# Fitting a nanobody to the helical face of SctB

How can a binder bury hydrophobic side chains on a surface interrupted by acids? Carboxylates are costly to remove from water without a polar partner, and this site on SctB, a bacterial type III secretion protein, mixed them with leucines and tryptophans.

Target sequence: MQTLLNHLASRLGQKPFVSDRQGHYHLHIDNYNLFFRQQGTELVLSSPLSWRHNPKDPSGAELLKTLLQQVTRWGRHAPHALTLDESENLILEARLNLDSLDVQILEQMLTLHVDLLEQVMALLSETQSAPQWKQAIWQP

Starting nanobody: QLQLVESGGGLVQAGGSLRLSCTASGSTSRSGWFRQGPGKEREFVAYIFSYYGNTYYADSVKGRFTISRDNAKNTLYLQMNSLKSEDTAVYYCAAKVPLRSTEPVWGKGTRVTVSS

Predicted structure:
Amino acid sequence: MQTLLNHLASRLGQKPFVSDRQGHYHLHIDNYNLFFRQQGTELVLSSPLSWRHNPKDPSGAELLKTLLQQVTRWGRHAPHALTLDESENLILEARLNLDSLDVQILEQMLTLHVDLLEQVMALLSETQSAPQWKQAIWQP
Amino acid sequence: QLQLVESGGGLVQAGGSLRLSCTASGSTSRSGWFRQGPGKEREFVAYIFSYYGNTYYADSVKGRFTISRDNAKNTLYLQMNSLKSEDTAVYYCAAKVPLRSTEPVWGKGTRVTVSS
Repeated sequence: MQTLLNHLASRLGQKPFVSDRQGHYHLHIDNYNLFFRQQGTELVLSSPLSWRHNPKDPSGAELLKTLLQQVTRWGRHAPHALTLDESENLILEARLNLDSLDVQILEQMLTLHVDLLEQVMALLSETQSAPQWKQAIWQP
Repeated sequence: QLQLVESGGGLVQAGGSLRLSCTASGSTSRSGWFRQGPGKEREFVAYIFSYYGNTYYADSVKGRFTISRDNAKNTLYLQMNSLKSEDTAVYYCAAKVPLRSTEPVWGKGTRVTVSS
């Protein structure tokens, strides 16, 4: 994994990735954090979103249904899934086979990951009636 | 260095149609159209996600404007139908370089004038 991430850093024009104390690597794109870890033969790509499900709020259940329907639209074309952690935080996650992964494929999957993050954030903002979503994506 | 070039603006009668194009010098993500009318602030018009074709529109253009993209040509389109005098503006495309924490790249704009 380190060799692959070294190639990615070079292609992005940034300093080499350095793992944290848990052995996870970090990439920050705009307001999004992308985390990489190795699990067996897989690279696990994850991004926690700043949205927490409240099981006592019925409008949250409808939002989760909408998000799951959106994930279904992706499912034939992307390895990404939406999950909730034990604290009900929303996470976008993908598992990529390291044996078949080169830097070009990794860049494509990361580009898709950021696009999917923005699609999820757009849906979250619509239910919150936040007209600033469209402007926040493009603020100078 | 990513560059964006708009084309297709011009003078058109109210009720008419125009198609704007924005050609990028390389791959883009998170792309859309904005406009600035006389004496107004720049406003959002339309946005298209890079994958799976989901789109978003300002309420003022819903049902009249259609955003699309052709990834093979690195080109973003805005089809504008049923044009109104209120649509008179300089139209800008904007996009980001994939996987960069940079400001959006803006085109120079293309002027659309809708006459009554």

Every structure and outcome below was predicted by computer, and none was measured at the bench. Numbering runs sequentially along each chain and follows no antibody scheme. Residues belong to the binder unless marked as the target's.

Initially, residues 49 to 54 lay around the helix carrying target D115, E118 and Q119. L99 rested against target L12 and L110, while F34 and P104 met target W138. A script made each design by replacing residues in the parent sequence, the best one up to that point.

## The acidic face of the helix

The design combining Y47F, F49K, Y56F and P104N greatly underperformed the starting sequence in silico. Y47 had hydrogen-bonded to target E118, F49 had covered the helix, and Y56 and P104 had met target tryptophans. The new complex could not be modelled reliably, so no individual loss could be blamed.

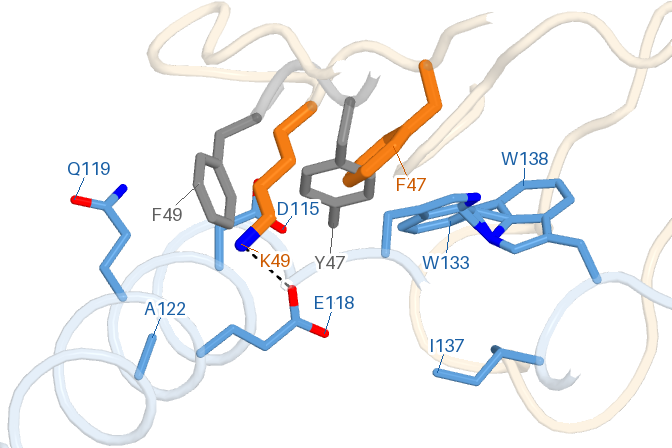
F49K and Y47F near target D115, E118 and W138, with old side chains gray, new ones orange and target residues blue. In every panel, a dashed line is a polar contact in that particular model; only those that persist from model to model count as bonds in the text.

R30K with S50N outperformed the parent sequence, and both replacements were carried forward. Lysine preserved arginine's salt bridges to target D30 and E118 and also reached target W138. N50 kept the backbone hydrogen bond to target D115 and added packing against it. These gains may have outweighed the hydrogen bonds lost by Y47 and N54, though the two replacements' effects could not be separated.

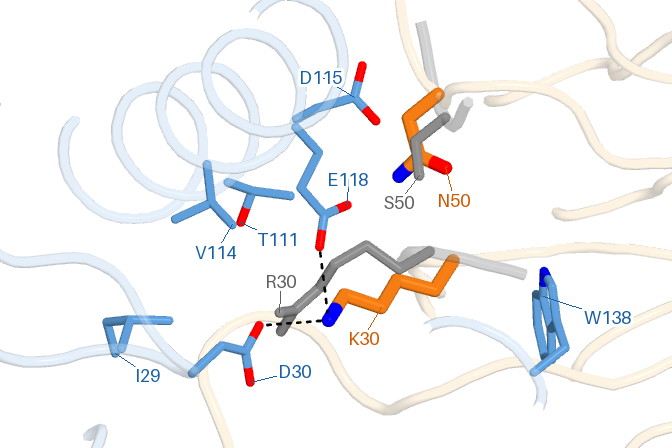
R30K and S50N near target D30, D115, E118 and W138.

Made alone, S29D underperformed in silico. Serine had lacked a steady partner, whereas aspartate brought negative charge close to target D115 and E118, suggesting repulsion.

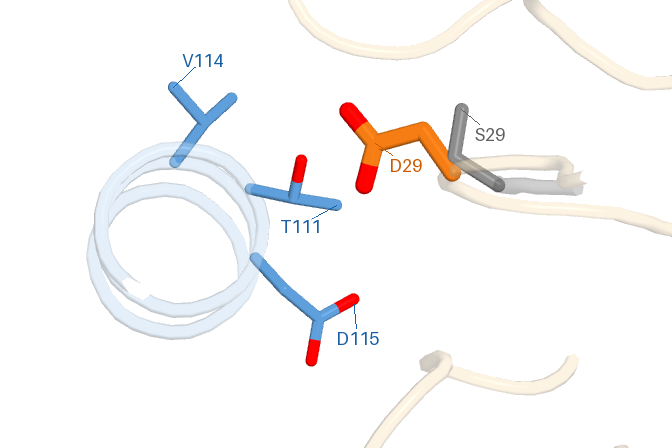
S29D beside target T111, V114 and D115.

With F49Y, N50T, Y51N and Y52F, the next design outperformed the parent sequence and took its place. The binder shifted, and Y49 hydrogen-bonded to target E118, which a phenylalanine side chain could not do. Y52 had touched target W74 and H77, but F52 also reached target A78, L112, D115 and L116, plausibly because a ring without a hydroxyl was easier to bury. Positions 50 and 51 gave up their bonds to the helix, and K30 lost its bridge to target D30. The gain could be credited only to the whole set.

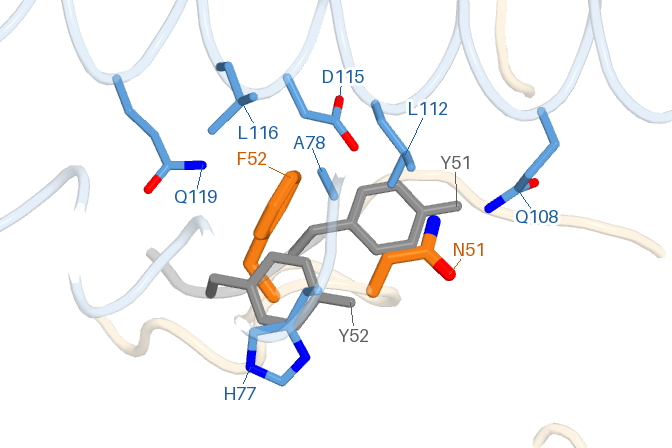
Y52F and Y51N among target H77, A78, L112 and L116.

Pairing K30T with Y56F gave a design that underperformed by a wide margin. The salt bridge from position 30 to target E118 became a neutral hydrogen bond, and Y49 lost its bond to the same acid. F56 gained packing on target A122, apparently too little to compensate.

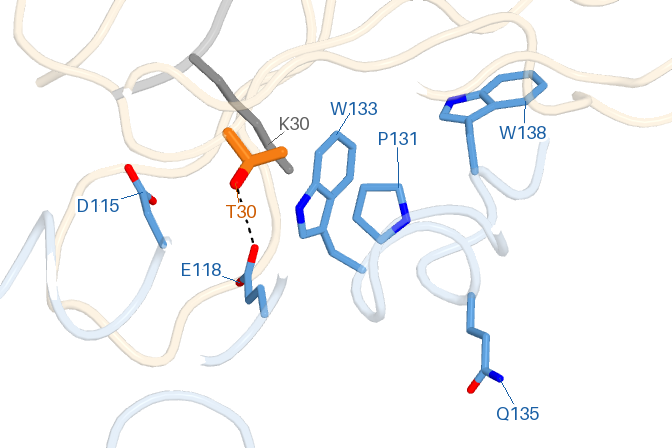
K30T near target E118, W133 and W138.

S29Y, K30P, Y49P and S101I together underperformed severely, yielding no dependable model of the complex. Positions 29 and 101 had been peripheral, but the prolines removed side chains that had bonded to target E118 and may also have distorted the binder's backbone.

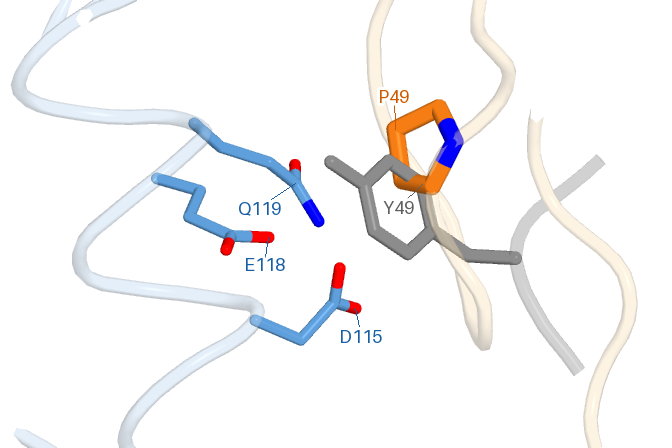
Y49P opposite target D115, E118 and Q119.

## The long loop and the helix flanks

The design carrying S29D and R100Y underperformed in silico. In the binder's long third loop, R100 had formed a salt bridge with target E107 and bonded to the backbone of target R11, despite that residue's like charge. Tyrosine kept contact with target L12 but offered target E107 only a hydrogen bond. D29 again approached target D115, so either replacement could have hurt.

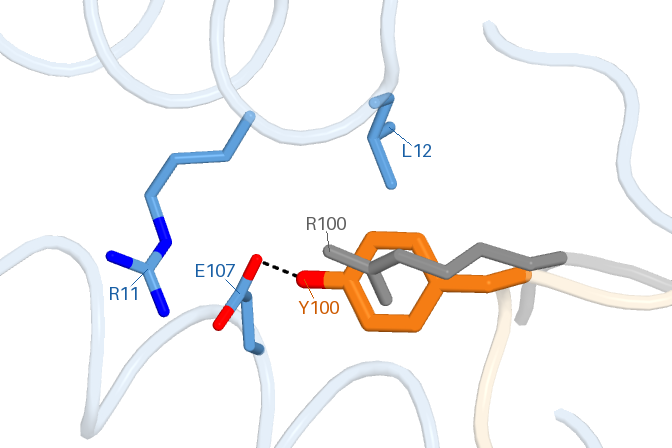
R100Y beside target R11, L12 and E107.

When S29D, Y49F, N54T and T102K were combined, the design greatly underperformed. F49 still covered the helix but could not hydrogen-bond to target E118, and K102 lost threonine's contact with target D30. D29 only grazed the target, while T54 retained the bond to target Q119. The missing hydroxyl at position 49 was one plausible cause.

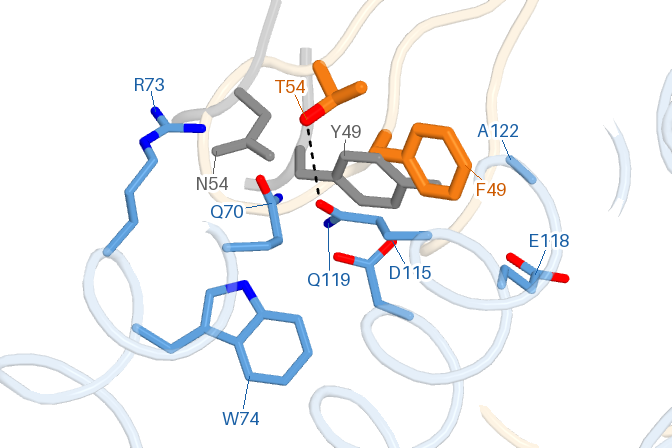
Y49F and N54T near target W74, E118 and Q119.

A design with N54S, A95V, K96D and P98I also underperformed heavily. Reversing the charge at position 96 broke a salt bridge to target D30 and placed an acid near target E118, a likely penalty. The binder shifted, and F52 lost some packing. S54 still bonded to target Q119, V95 remained peripheral, and I98 touched more of the helix than proline had without rescuing the design.

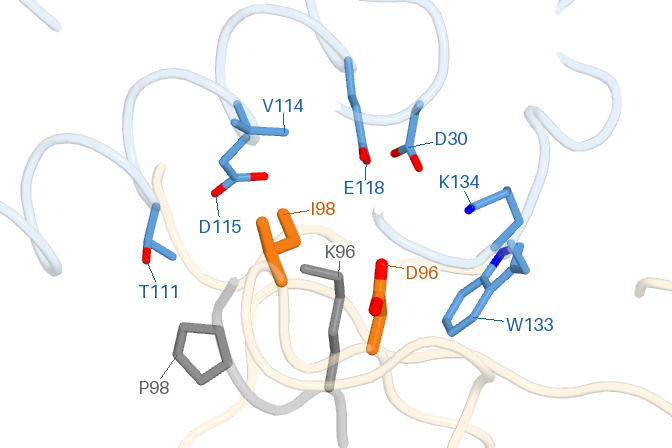
P98I and K96D near target D30, T111, V114 and E118.

## Around the target's tryptophans

G32L, Y47L, F52H and A95I produced a design that underperformed markedly in silico. L32 gained packing on target I137 and W138, L47 met target W133, and I95 had no lasting partner. H52 bonded to target Q119 but, of phenylalanine's broad contacts, kept only target W74. The more polar ring probably suited this largely hydrophobic pocket poorly.

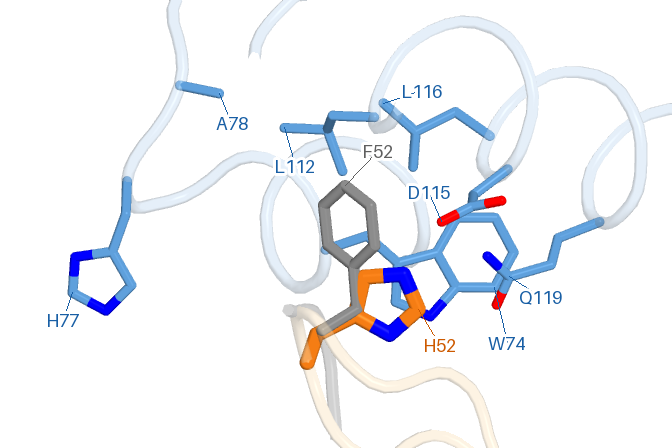
F52H among target W74, L112, L116 and Q119.

The single replacement S31Y greatly underperformed the parent sequence. Serine and tyrosine both merely brushed target W138, so the contacts did not explain the result.

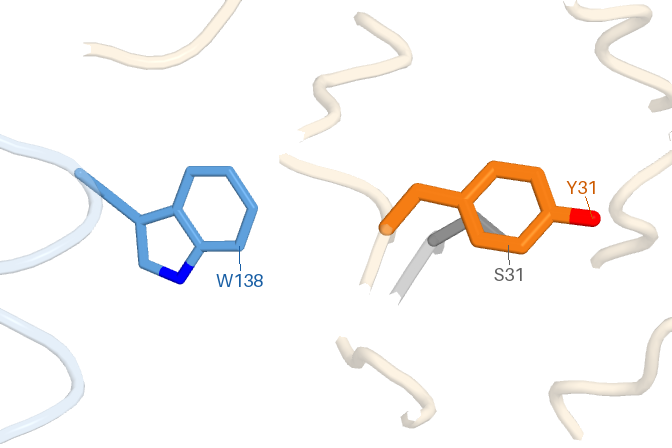
S31Y near target W138.

Combining K30S, G32K, Y49N and R100Y led to severe underperformance, and the binder could not be placed with confidence. The set removed the charges that had paired with target E118 and E107, took an aromatic ring off the helix and put lysine in place of a glycine. Any of these could have contributed.

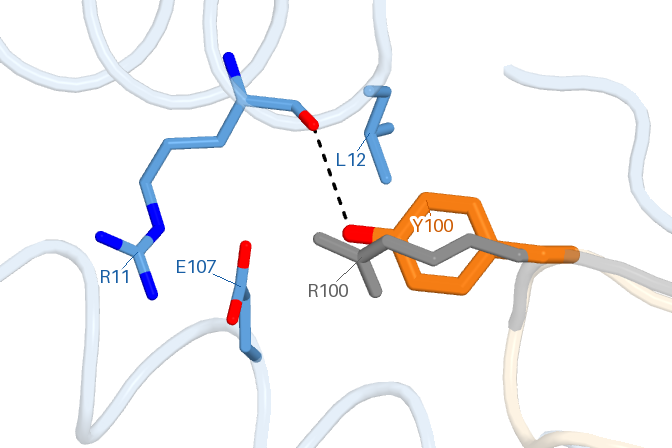
R100Y with target R11, L12 and E107.

With F52N, N54H, K96N and P98H, the design underperformed by a large margin. N52 and H54 both contacted target W74, but the ring's packing against target L112 and L116 was gone, as was the hydrogen bond to target Q119. N96 lost the salt bridge to target D30, and H98 scarcely reached target T111. The damage was probably spread across the interface.

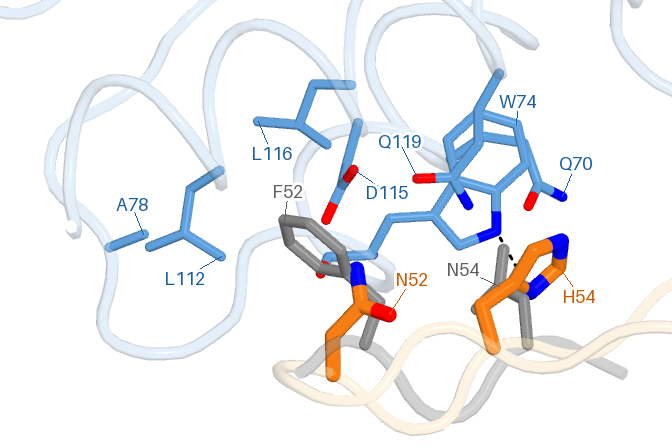
F52N and N54H near target W74, L112 and Q119.

On its own, N54T outperformed the parent sequence in silico and was retained. Both asparagine and threonine hydrogen-bonded to target Q119, leaving no evident reason for the gain. The same replacement had appeared in a much poorer design, showing how a group of changes can conceal a useful one.

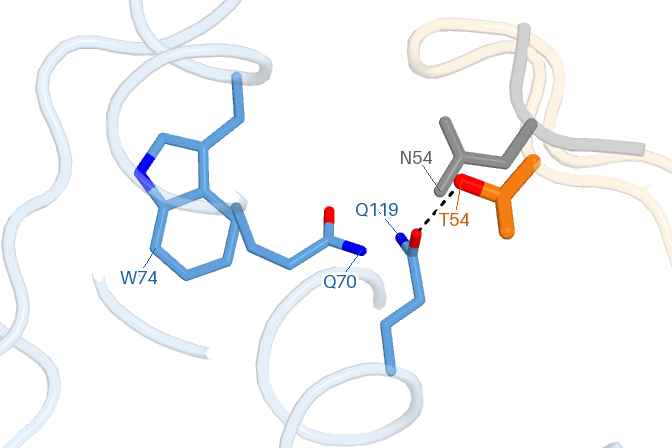
N54T beside target Q70, W74 and Q119.

## The surface around target T111 and L12

The P98T design underperformed the new parent sequence. Proline had rested on target T111, whereas threonine found no stable contact, and R100 lost its packing on target L12. Proline's rigid ring may have helped to position the loop.

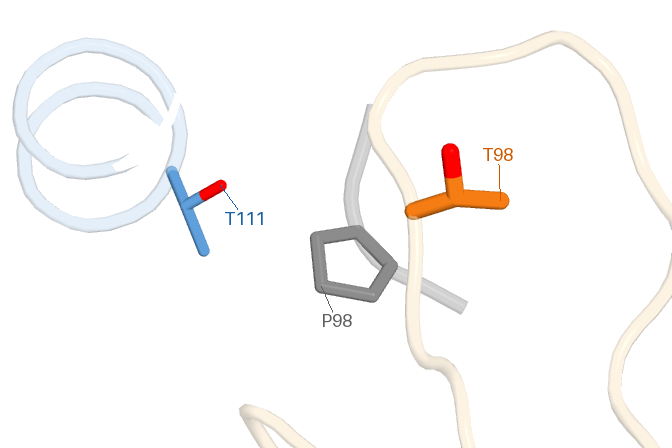
P98T beside target T111.

Together, Y49F, P98T, R100Y and T102S underperformed sharply. The replaced positions lost, respectively, the hydrogen bond to target E118, packing on target T111, the salt bridge to target E107 and contact with target D30. The binder shifted, and new bonds from N51 to target D115 evidently did not repay those losses.

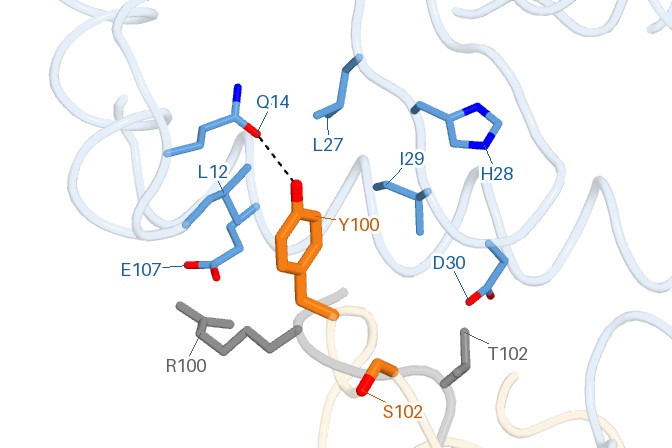
R100Y and T102S near target L12, I29, D30 and E107.

S29D, tried alone in the current parent sequence, again underperformed in silico. Serine had only skimmed the helix. Aspartate lay against target T111 but close to target D115, again suggesting repulsion, while L99 and R100 each lost some packing.

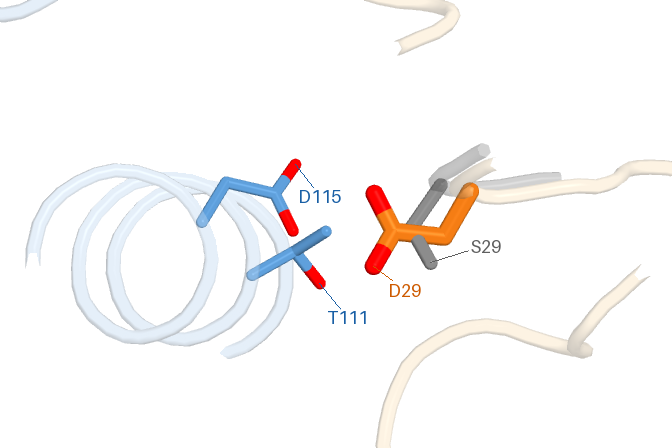
S29D next to target T111 and D115.

The design with Y47R and L99Y greatly underperformed and gave no reliable binding geometry. Y47 had leaned on target W138, and L99 had nestled among target L12, I29, E107, L110 and T111. Tyrosine may have been too bulky for that hollow, although the arginine could equally have been responsible.

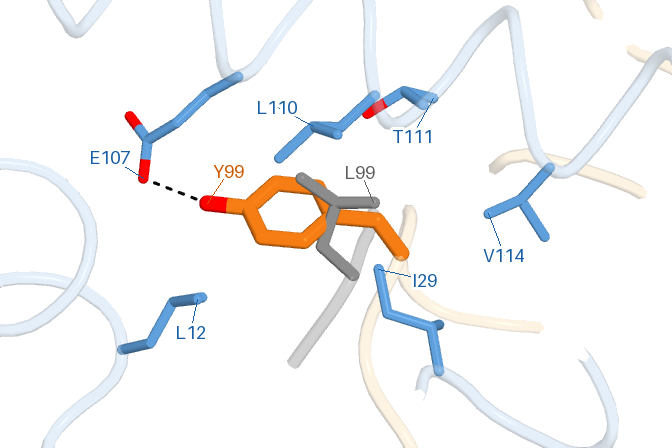
L99Y among target L12, I29, L110 and T111.

## The whole interface

The best design carried R30K, F49Y, S50T, Y51N, Y52F and N54T relative to the starting nanobody. It far outperformed that sequence in silico, and its interface was predicted with confidence.

Final sequence: QLQLVESGGGLVQAGGSLRLSCTASGSTSKSGWFRQGPGKEREFVAYIYTNFGTTYYADSVKGRFTISRDNAKNTLYLQMNSLKSEDTAVYYCAAKVPLRSTEPVWGKGTRVTVSS

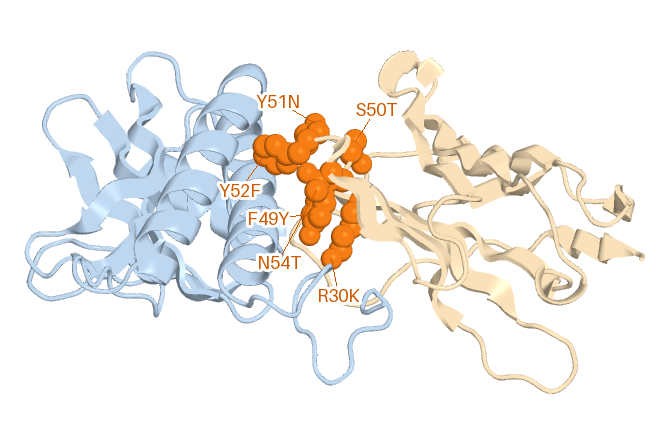
The final complex, with the target pale blue, the binder pale orange and side chains that differ from the start as orange spheres.

The predictions favored hydrophobic anchors flanked by partners for the target's acids. F52 occupied the pocket formed by target W74, H77, A78, L112 and L116. L99 lay among target L12, I29 and L110, with proline preferred beside it at position 98, while F34, Y47 and P104 gathered around target W138. Positive side chains at positions 30, 96 and 100 paired with target E118, D30 and E107, respectively, and Y49 and T54 supplied hydrogen bonds to target E118 and Q119.

Single replacements argued against aspartate at position 29, tyrosine at 31 and threonine at 98. Less directly, because they came in groups, the other replacements argued against a polar residue at 52, losing the hydroxyl at 49 or removing the positive charges that faced the target's acids.